Target, an N-acetyltransferase domain-containing protein: MKTIKTKQEYNEIINIRKKVFIEEQKVPQVIEIDEYEKEATHFIMYLNKEPIGCARIRFNNFAKLERIAVLKKHRRNGFGKRLTEFLIDYCHKKNIFDIHLNSQLYVADFYEKIGFKKVGEVFYEAGIKHVEMVLENP

Starting minibinder: NEEDEEEEENKELRRKLRVELKKFRKLRKEGGSSKEIKKAYEELLKVLREEGLPNVAEEVYYYYKENEGSVDKLIRVVETLIELFN

In silico complex, binder last:
Amino acid sequence: MKTIKTKQEYNEIINIRKKVFIEEQKVPQVIEIDEYEKEATHFIMYLNKEPIGCARIRFNNFAKLERIAVLKKHRRNGFGKRLTEFLIDYCHKKNIFDIHLNSQLYVADFYEKIGFKKVGEVFYEAGIKHVEMVLENP
Amino acid sequence: NEEDEEEEENKELRRKLRVELKKFRKLRKEGGSSKEIKKAYEELLKVLREEGLPNVAEEVYYYYKENEGSVDKLIRVVETLIELFN
Repeated sequence: MKTIKTKQEYNEIINIRKKVFIEEQKVPQVIEIDEYEKEATHFIMYLNKEPIGCARIRFNNFAKLERIAVLKKHRRNGFGKRLTEFLIDYCHKKNIFDIHLNSQLYVADFYEKIGFKKVGEVFYEAGIKHVEMVLENP
Repeated sequence: NEEDEEEEENKELRRKLRVELKKFRKLRKEGGSSKEIKKAYEELLKVLREEGLPNVAEEVYYYYKENEGSVDKLIRVVETLIELFN
């Protein structure tokens, strides 16, 4: 798991996002390269040199974890948890402890087991139910 | 070394993208025909593929289709890509 530095790594992230969000989840093609892309920190996860997962973090008043994806064939092997924990550790190493994400509702239990809690109301984004989650301080 | 090679590749990408950006800005300012906008868009895709970014090129293709060839959207995407590797 690493931050990206090259255009080739970014190209691989775009491929993972397409496979997970567009092809699997049937999310309409809507602004994957948005205005926040340039200011975000981008992450890629490899398994034996194969790109298998990605995410980004936006840093404002708090850290927002976004675009977390693991390729379907590699799920349920703990990679989603490892990816999320790496992002949390990355934030903590930058002395940022206020960590948020917007979870698809059917995935919220996964983030709760890591230590996030639901905040606020369920909302729709790209036709899918979401809920904001915040990392609970231990 | 790898850091110098990566910086040189990013400079070349930014240079090529700035050339394309000027074309889109001219089309926005002067009011290009749909044929002229399509040609500029196809040149952008060619640049992205030549620079080793075929998946980014595919994303730009979807933007063009979904936004009916909007020059403003394409300008924003190109600007974002230039800054991403700045």

Every structure and every effect on binding described here comes from computation, not experiment.

## Design 1

Q: If we change binder Glu59 to Arg, Tyr63 to Val and Val77 to Phe, is the predicted hold any different?

A: Not really, so the starting design remains the current lead. Arg59 trades hydrogen bonds to target Gln29 and the Glu32 backbone for contact with target Ile14 and Ile31. Val63 loses touch with the target, while Phe77 settles against target Ile33. Gains and losses may cancel.

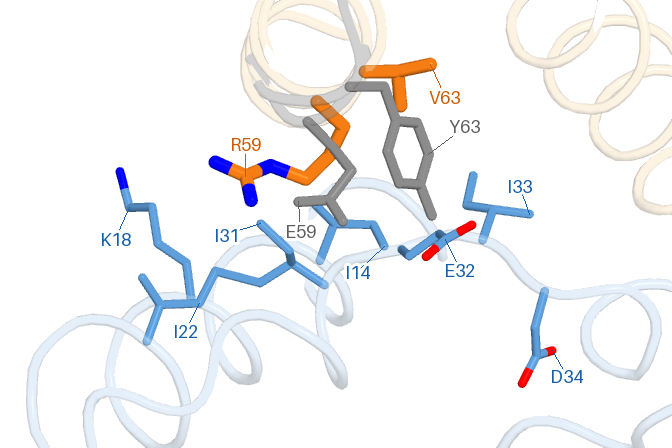
Glu59 to Arg and Tyr63 to Val near target Ile14, Ile31 and Ile33, with old side chains gray, new ones orange and target residues blue. Throughout, dashed lines are the polar contacts of just the one model drawn; the text follows the consensus of the predictions, so the two can differ.

## Design 2

Q: Is predicted binding gained or reduced with binder Glu51 to Tyr, Glu59 to Phe and Leu84 to Ala?

A: Reduced, and no reliable bound arrangement emerges. In the current lead, Glu51 forms a salt bridge with target Lys7 and Leu84 rests against target Tyr10. Losing that charge or bulk could matter, but no single edit can be blamed.

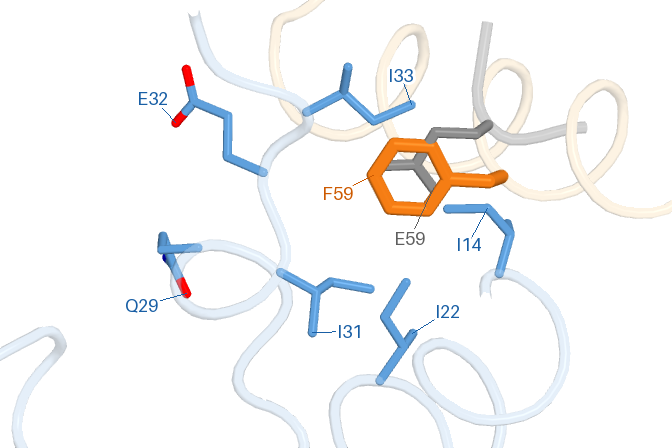
Glu59 to Phe near target Ile14, Gln29 and Ile33.

## Design 3

Q: Give me a call on binder Gly52 to Ala, Lys73 to Glu and Thr80 to Arg: keep, cut or indifferent?

A: Cut; predicted binding worsens, and the binder's placement is uncertain. Thr80 lies against target Ile33 and Glu37, where a long, charged arginine might fit poorly. The other positions only graze the target, and the cause stays open.

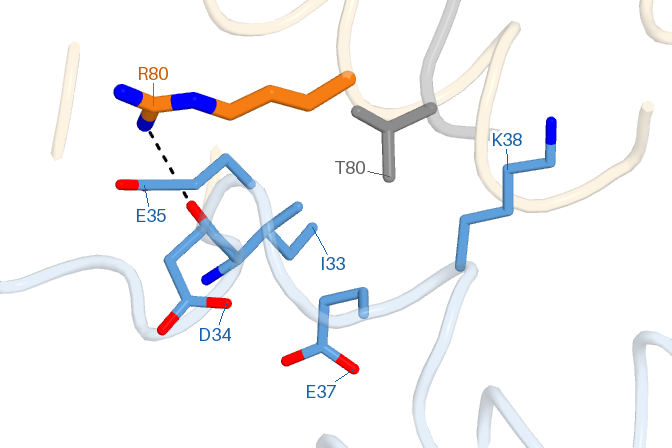
Thr80 to Arg near target Ile33, Glu37 and Lys38.

## Design 4

Q: With binder Glu59 to Leu alone, does the modelled grip change?

A: Yes, it improves, making this the current lead. Leucine gives up the hydrogen bonds to target Gln29 and Glu32 and nestles among target Ile14, Ile31 and Ile33. This greasy patch probably suits a compact nonpolar side chain better than a charged one. Binder Val56 also reaches target Ile14, and binder Tyr62 shifts from target Gln29 to Ile22 and Pro28.

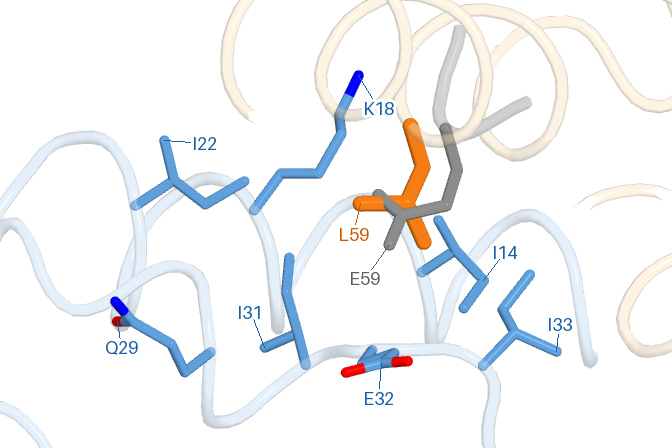
Glu59 to Leu near target Ile14, Ile31 and Ile33.

## Design 5

Q: Does binder Tyr63 to Gln raise or lower predicted binding?

A: Neither, and the current lead stands. Tyrosine hydrogen-bonds to the backbone of target Pro28 and Glu32. Glutamine still touches Glu32 and bonds to the target's Ile33 backbone instead, suggesting that another long hydrogen-bonding side chain can serve this loop.

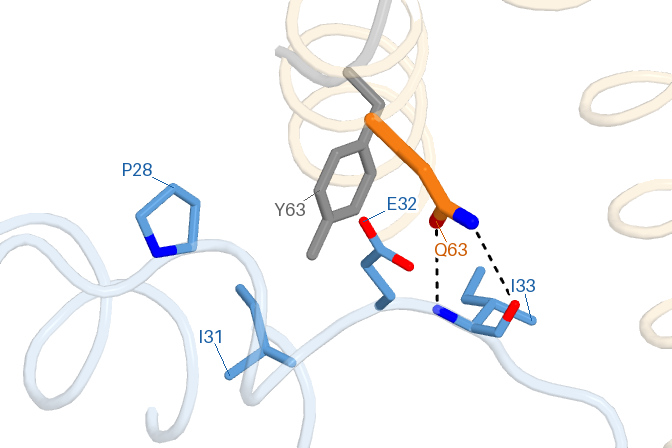
Tyr63 to Gln near target Pro28, Glu32 and Ile33.

## Design 6

Q: Keep, cut or indifferent on binder Lys38 to Glu, Tyr61 to Gly and Glu66 to Tyr?

A: Keep; predicted binding improves, and all three pass into the current lead. Tyr66 makes a hydrogen bond to target Gln29, where glutamate had no lasting contact, and binder Asn67 gains one to target Glu32. Binder positions 38 and 61 stay clear of the target. Tyr66 is a plausible contributor, but its effect is not isolated.

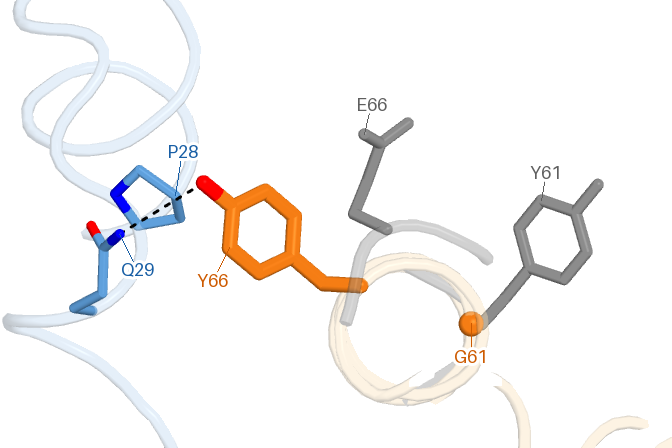
Glu66 to Tyr and Tyr61 to Gly, with target Pro28 and Gln29.

## Design 7

Q: If we swap binder Lys73 to Phe, is the binder expected to hold on differently?

A: Yes, it loses hold. Lys73 forms a salt bridge with target Glu32, which the uncharged ring merely brushes. Binder Arg76 picks up a bridge to Glu32, apparently without making up the loss.

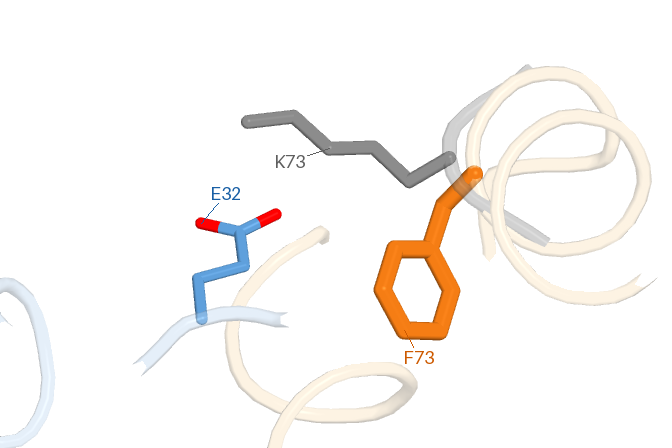
Lys73 to Phe beside target Glu32.

## Design 8

Q: Is computed binding gained or reduced with binder Asp4 to Glu, Asn55 to Phe and Tyr63 to Ala?

A: Reduced. Ala63 loses tyrosine's contacts with target Pro28, Ile31 and Glu32, including the hydrogen bonds. Phe55 stays against target Asn11 and Asn15 but gives up Ile14 and the side-chain bond to Asn11's backbone. Binder position 4 has no stable contact. Either interface edit could be responsible.

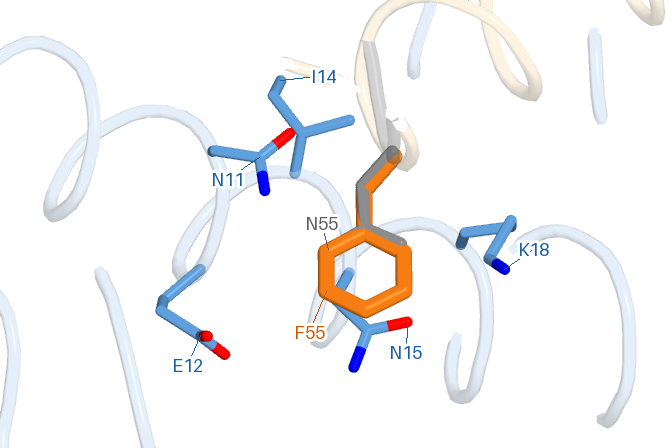
Asn55 to Phe near target Asn11, Ile14 and Asn15.

## Design 9

Q: What is the call on binder Ser34 to Ala?

A: Indifferent; predicted binding is flat, so serine stays. Neither side chain engages the target. A salt bridge appears between binder Glu83 and target Lys38, without evident benefit.

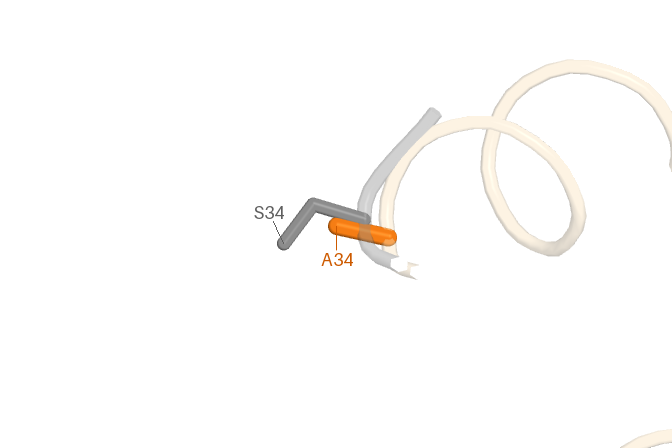
Ser34 to Ala, with no target residue near enough to draw.

## Design 10

Q: Do binder Leu13 to Met, Glu58 to Asp and Phe85 to Tyr alter the predicted hold?

A: Yes, it weakens. Asp58 retains the salt bridge to target Lys18 but, being shorter, no longer lies along that lysine. Tyr85 meets target Lys7 and Tyr10 as phenylalanine does, and position 13 still only skims Lys7. Binder Asn67 loses its bond to target Glu32. These modest shifts reveal no clear culprit.

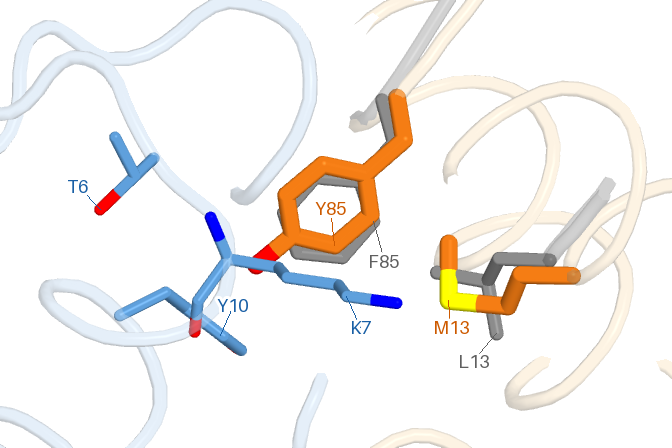
Phe85 to Tyr and Leu13 to Met near target Thr6, Lys7 and Tyr10.

## Design 11

Q: Does predicted binding rise or fall with binder Asn55 to Phe, Val77 to Thr and Thr80 to Val?

A: It rises, and this becomes the current lead. Val80 keeps threonine's contacts with target Ile33 and Glu37, and a methyl replacing the hydroxyl may suit the isoleucine. Thr77 remains marginal, and binder Tyr63 shifts from target Ile31 to Ile22. Phe55 sits as in design 8, hinting that Ala63 was the problem there. No single edit earns the credit here.

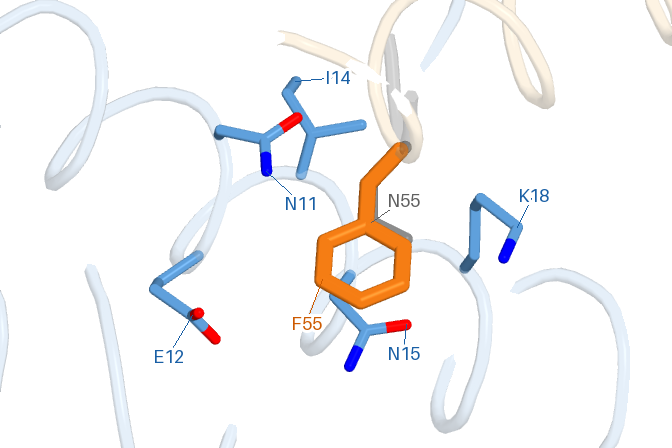
Asn55 to Phe near target Asn11, Asn15 and Lys18.

## Design 12

Q: Would you keep or cut binder Lys73 to Leu, Val80 to Ile and Phe85 to His?

A: Indifferent; predicted binding is level, so the current lead stays. Lys73 now only grazes target Glu32, perhaps leaving little to lose, and Leu73 finds target Ile31. Ile80 keeps target Ile33 while exchanging Glu37 for Asp34 and Glu35. His85 preserves the ring contacts with target Lys7 and Tyr10.

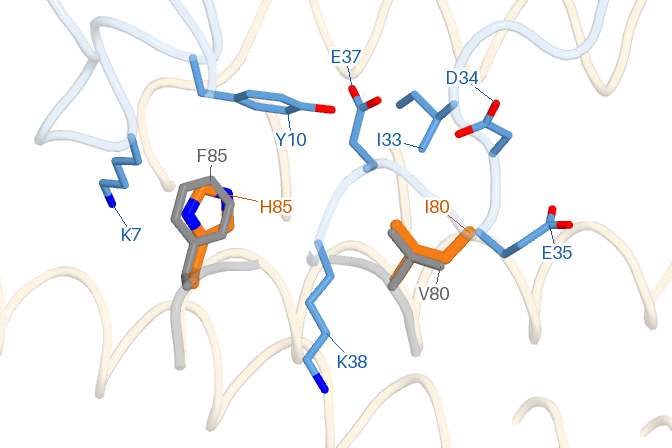
Val80 to Ile and Phe85 to His near target Lys7, Tyr10 and Ile33.

## Design 13

Q: If we swap in binder Asn10 to Arg, Pro54 to Leu and Tyr62 to Trp, does the modelled hold change?

A: Yes, it slips. Trp62 keeps target Pro28 but loses Ile22, as does binder Tyr63. Arg10 bonds to the backbone of target Lys5, and Leu54's backbone bonds to target Asn11. The lost nonpolar contact may outweigh these additions, and removing proline could also alter the start of that binder helix.

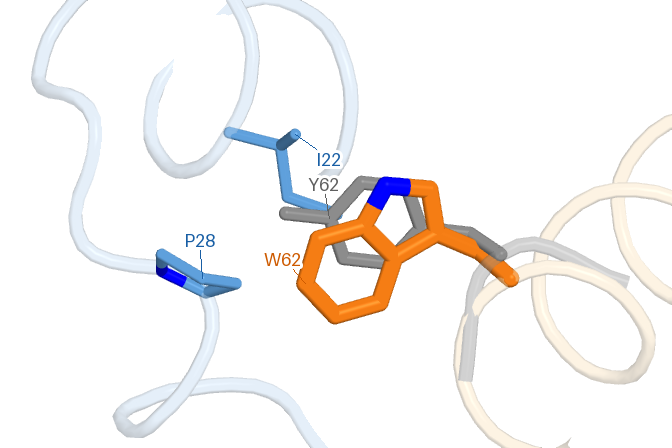
Tyr62 to Trp near target Ile22 and Pro28.

## Design 14

Q: Is predicted binding gained or reduced with binder Leu59 to Tyr, Tyr63 to Arg and Leu81 to Tyr?

A: Reduced, despite new contacts. Tyr59 adds target Ile22 and Ile31, and Tyr81 leans on target Tyr10 and Ile33. Arg63 forms a salt bridge with target Glu32 but abandons Ile22, Pro28 and the backbone bonds. Binder Tyr62 and Tyr66 also leave target Pro28, and binder Glu58 nears the like-charged target Glu23. The added bulk may push the helix out of place.

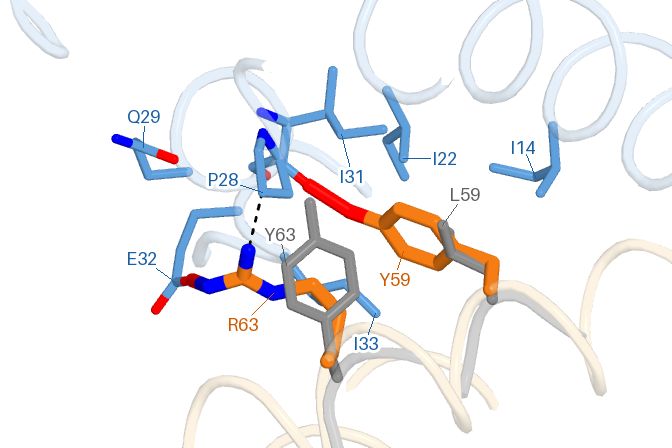
Leu59 to Tyr and Tyr63 to Arg near target Ile14, Ile22, Pro28 and Glu32.

## Design 15

Q: Give me a call on binder Gly32 to Ala, Glu58 to Ser and Tyr63 to Ala.

A: Cut; predicted binding worsens. Ser58 cannot form the salt bridge with target Lys18, and Ala63 gives up target Ile22, Pro28 and Glu32. Binder position 32 stays away from the interface. Both shortened side chains plausibly contribute.

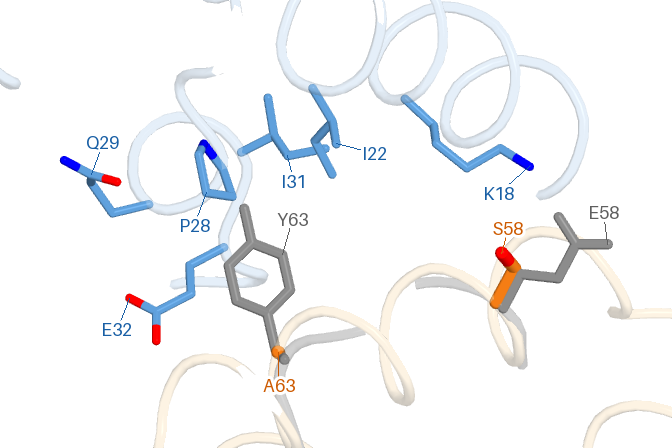
Tyr63 to Ala and Glu58 to Ser near target Lys18, Pro28 and Glu32.

## Design 16

Q: With binder Leu53 to Gln, Phe55 to Trp and Tyr66 to Trp, is the expected grip any different?

A: Yes, it is far weaker. Trp66 touches target Pro28 and Gln29 but loses the hydrogen bond to Gln29. Gln53 stays against target Lys7 and Asn11, adding a bond to Lys7's backbone, and Trp55 adds target Ile14. Burying a polar group or crowding in larger rings might be costly, but the contacts do not explain so large a drop.

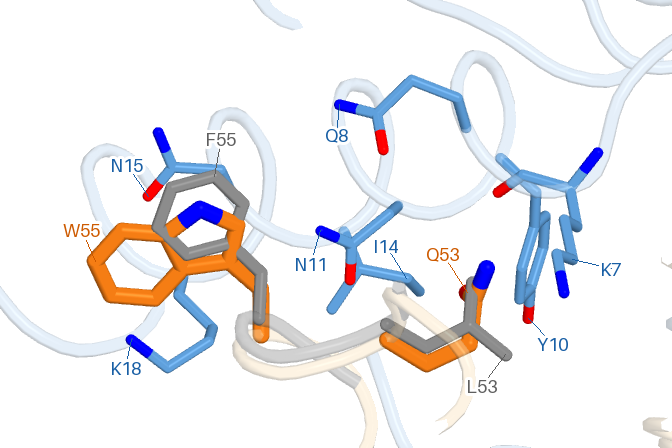
Phe55 to Trp and Leu53 to Gln near target Lys7, Asn11 and Ile14.

## What the predictions favor

The best overall is design 11, which includes the edits of designs 4 and 6 and is predicted to bind far better than the start: NEEDEEEEENKELRRKLRVELKKFRKLRKEGGSSKEIEKAYEELLKVLREEGLPFVAELVGYYYKYNEGSVDKLIRTVEVLIELFN

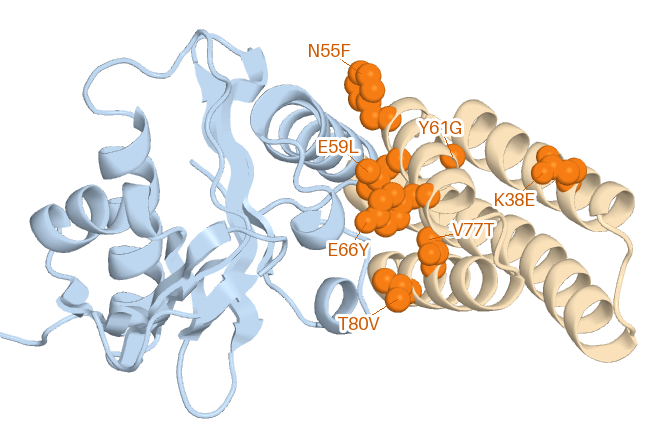
The whole final complex, target pale blue and binder pale orange, with side chains that differ from the start as orange spheres.

The predictions most clearly favor a compact nonpolar residue at binder position 59, with leucine against target Ile14 and Ile33. With less certainty, they favor valine or isoleucine at binder position 80 beside that same Ile33, and tyrosines at binder positions 62, 63 and 66 along target Ile22, Pro28, Gln29 and Glu32. Binder position 63 seems to want reach and hydrogen bonding, which glutamine can also supply.

Around target Lys7, Tyr10 and Asn11, the favored binder presents nonpolar Leu53, Phe55, Val56, Leu84 and Phe85. Its Glu51 and Glu58 pair with target Lys7 and Lys18.

The predictions argue against phenylalanine at binder position 73. Mostly on the evidence of combined edits, they also discourage alanine at binder position 63, shorter side chains at 58, aromatic rings at 59, and tryptophan at 55, 62 or 66.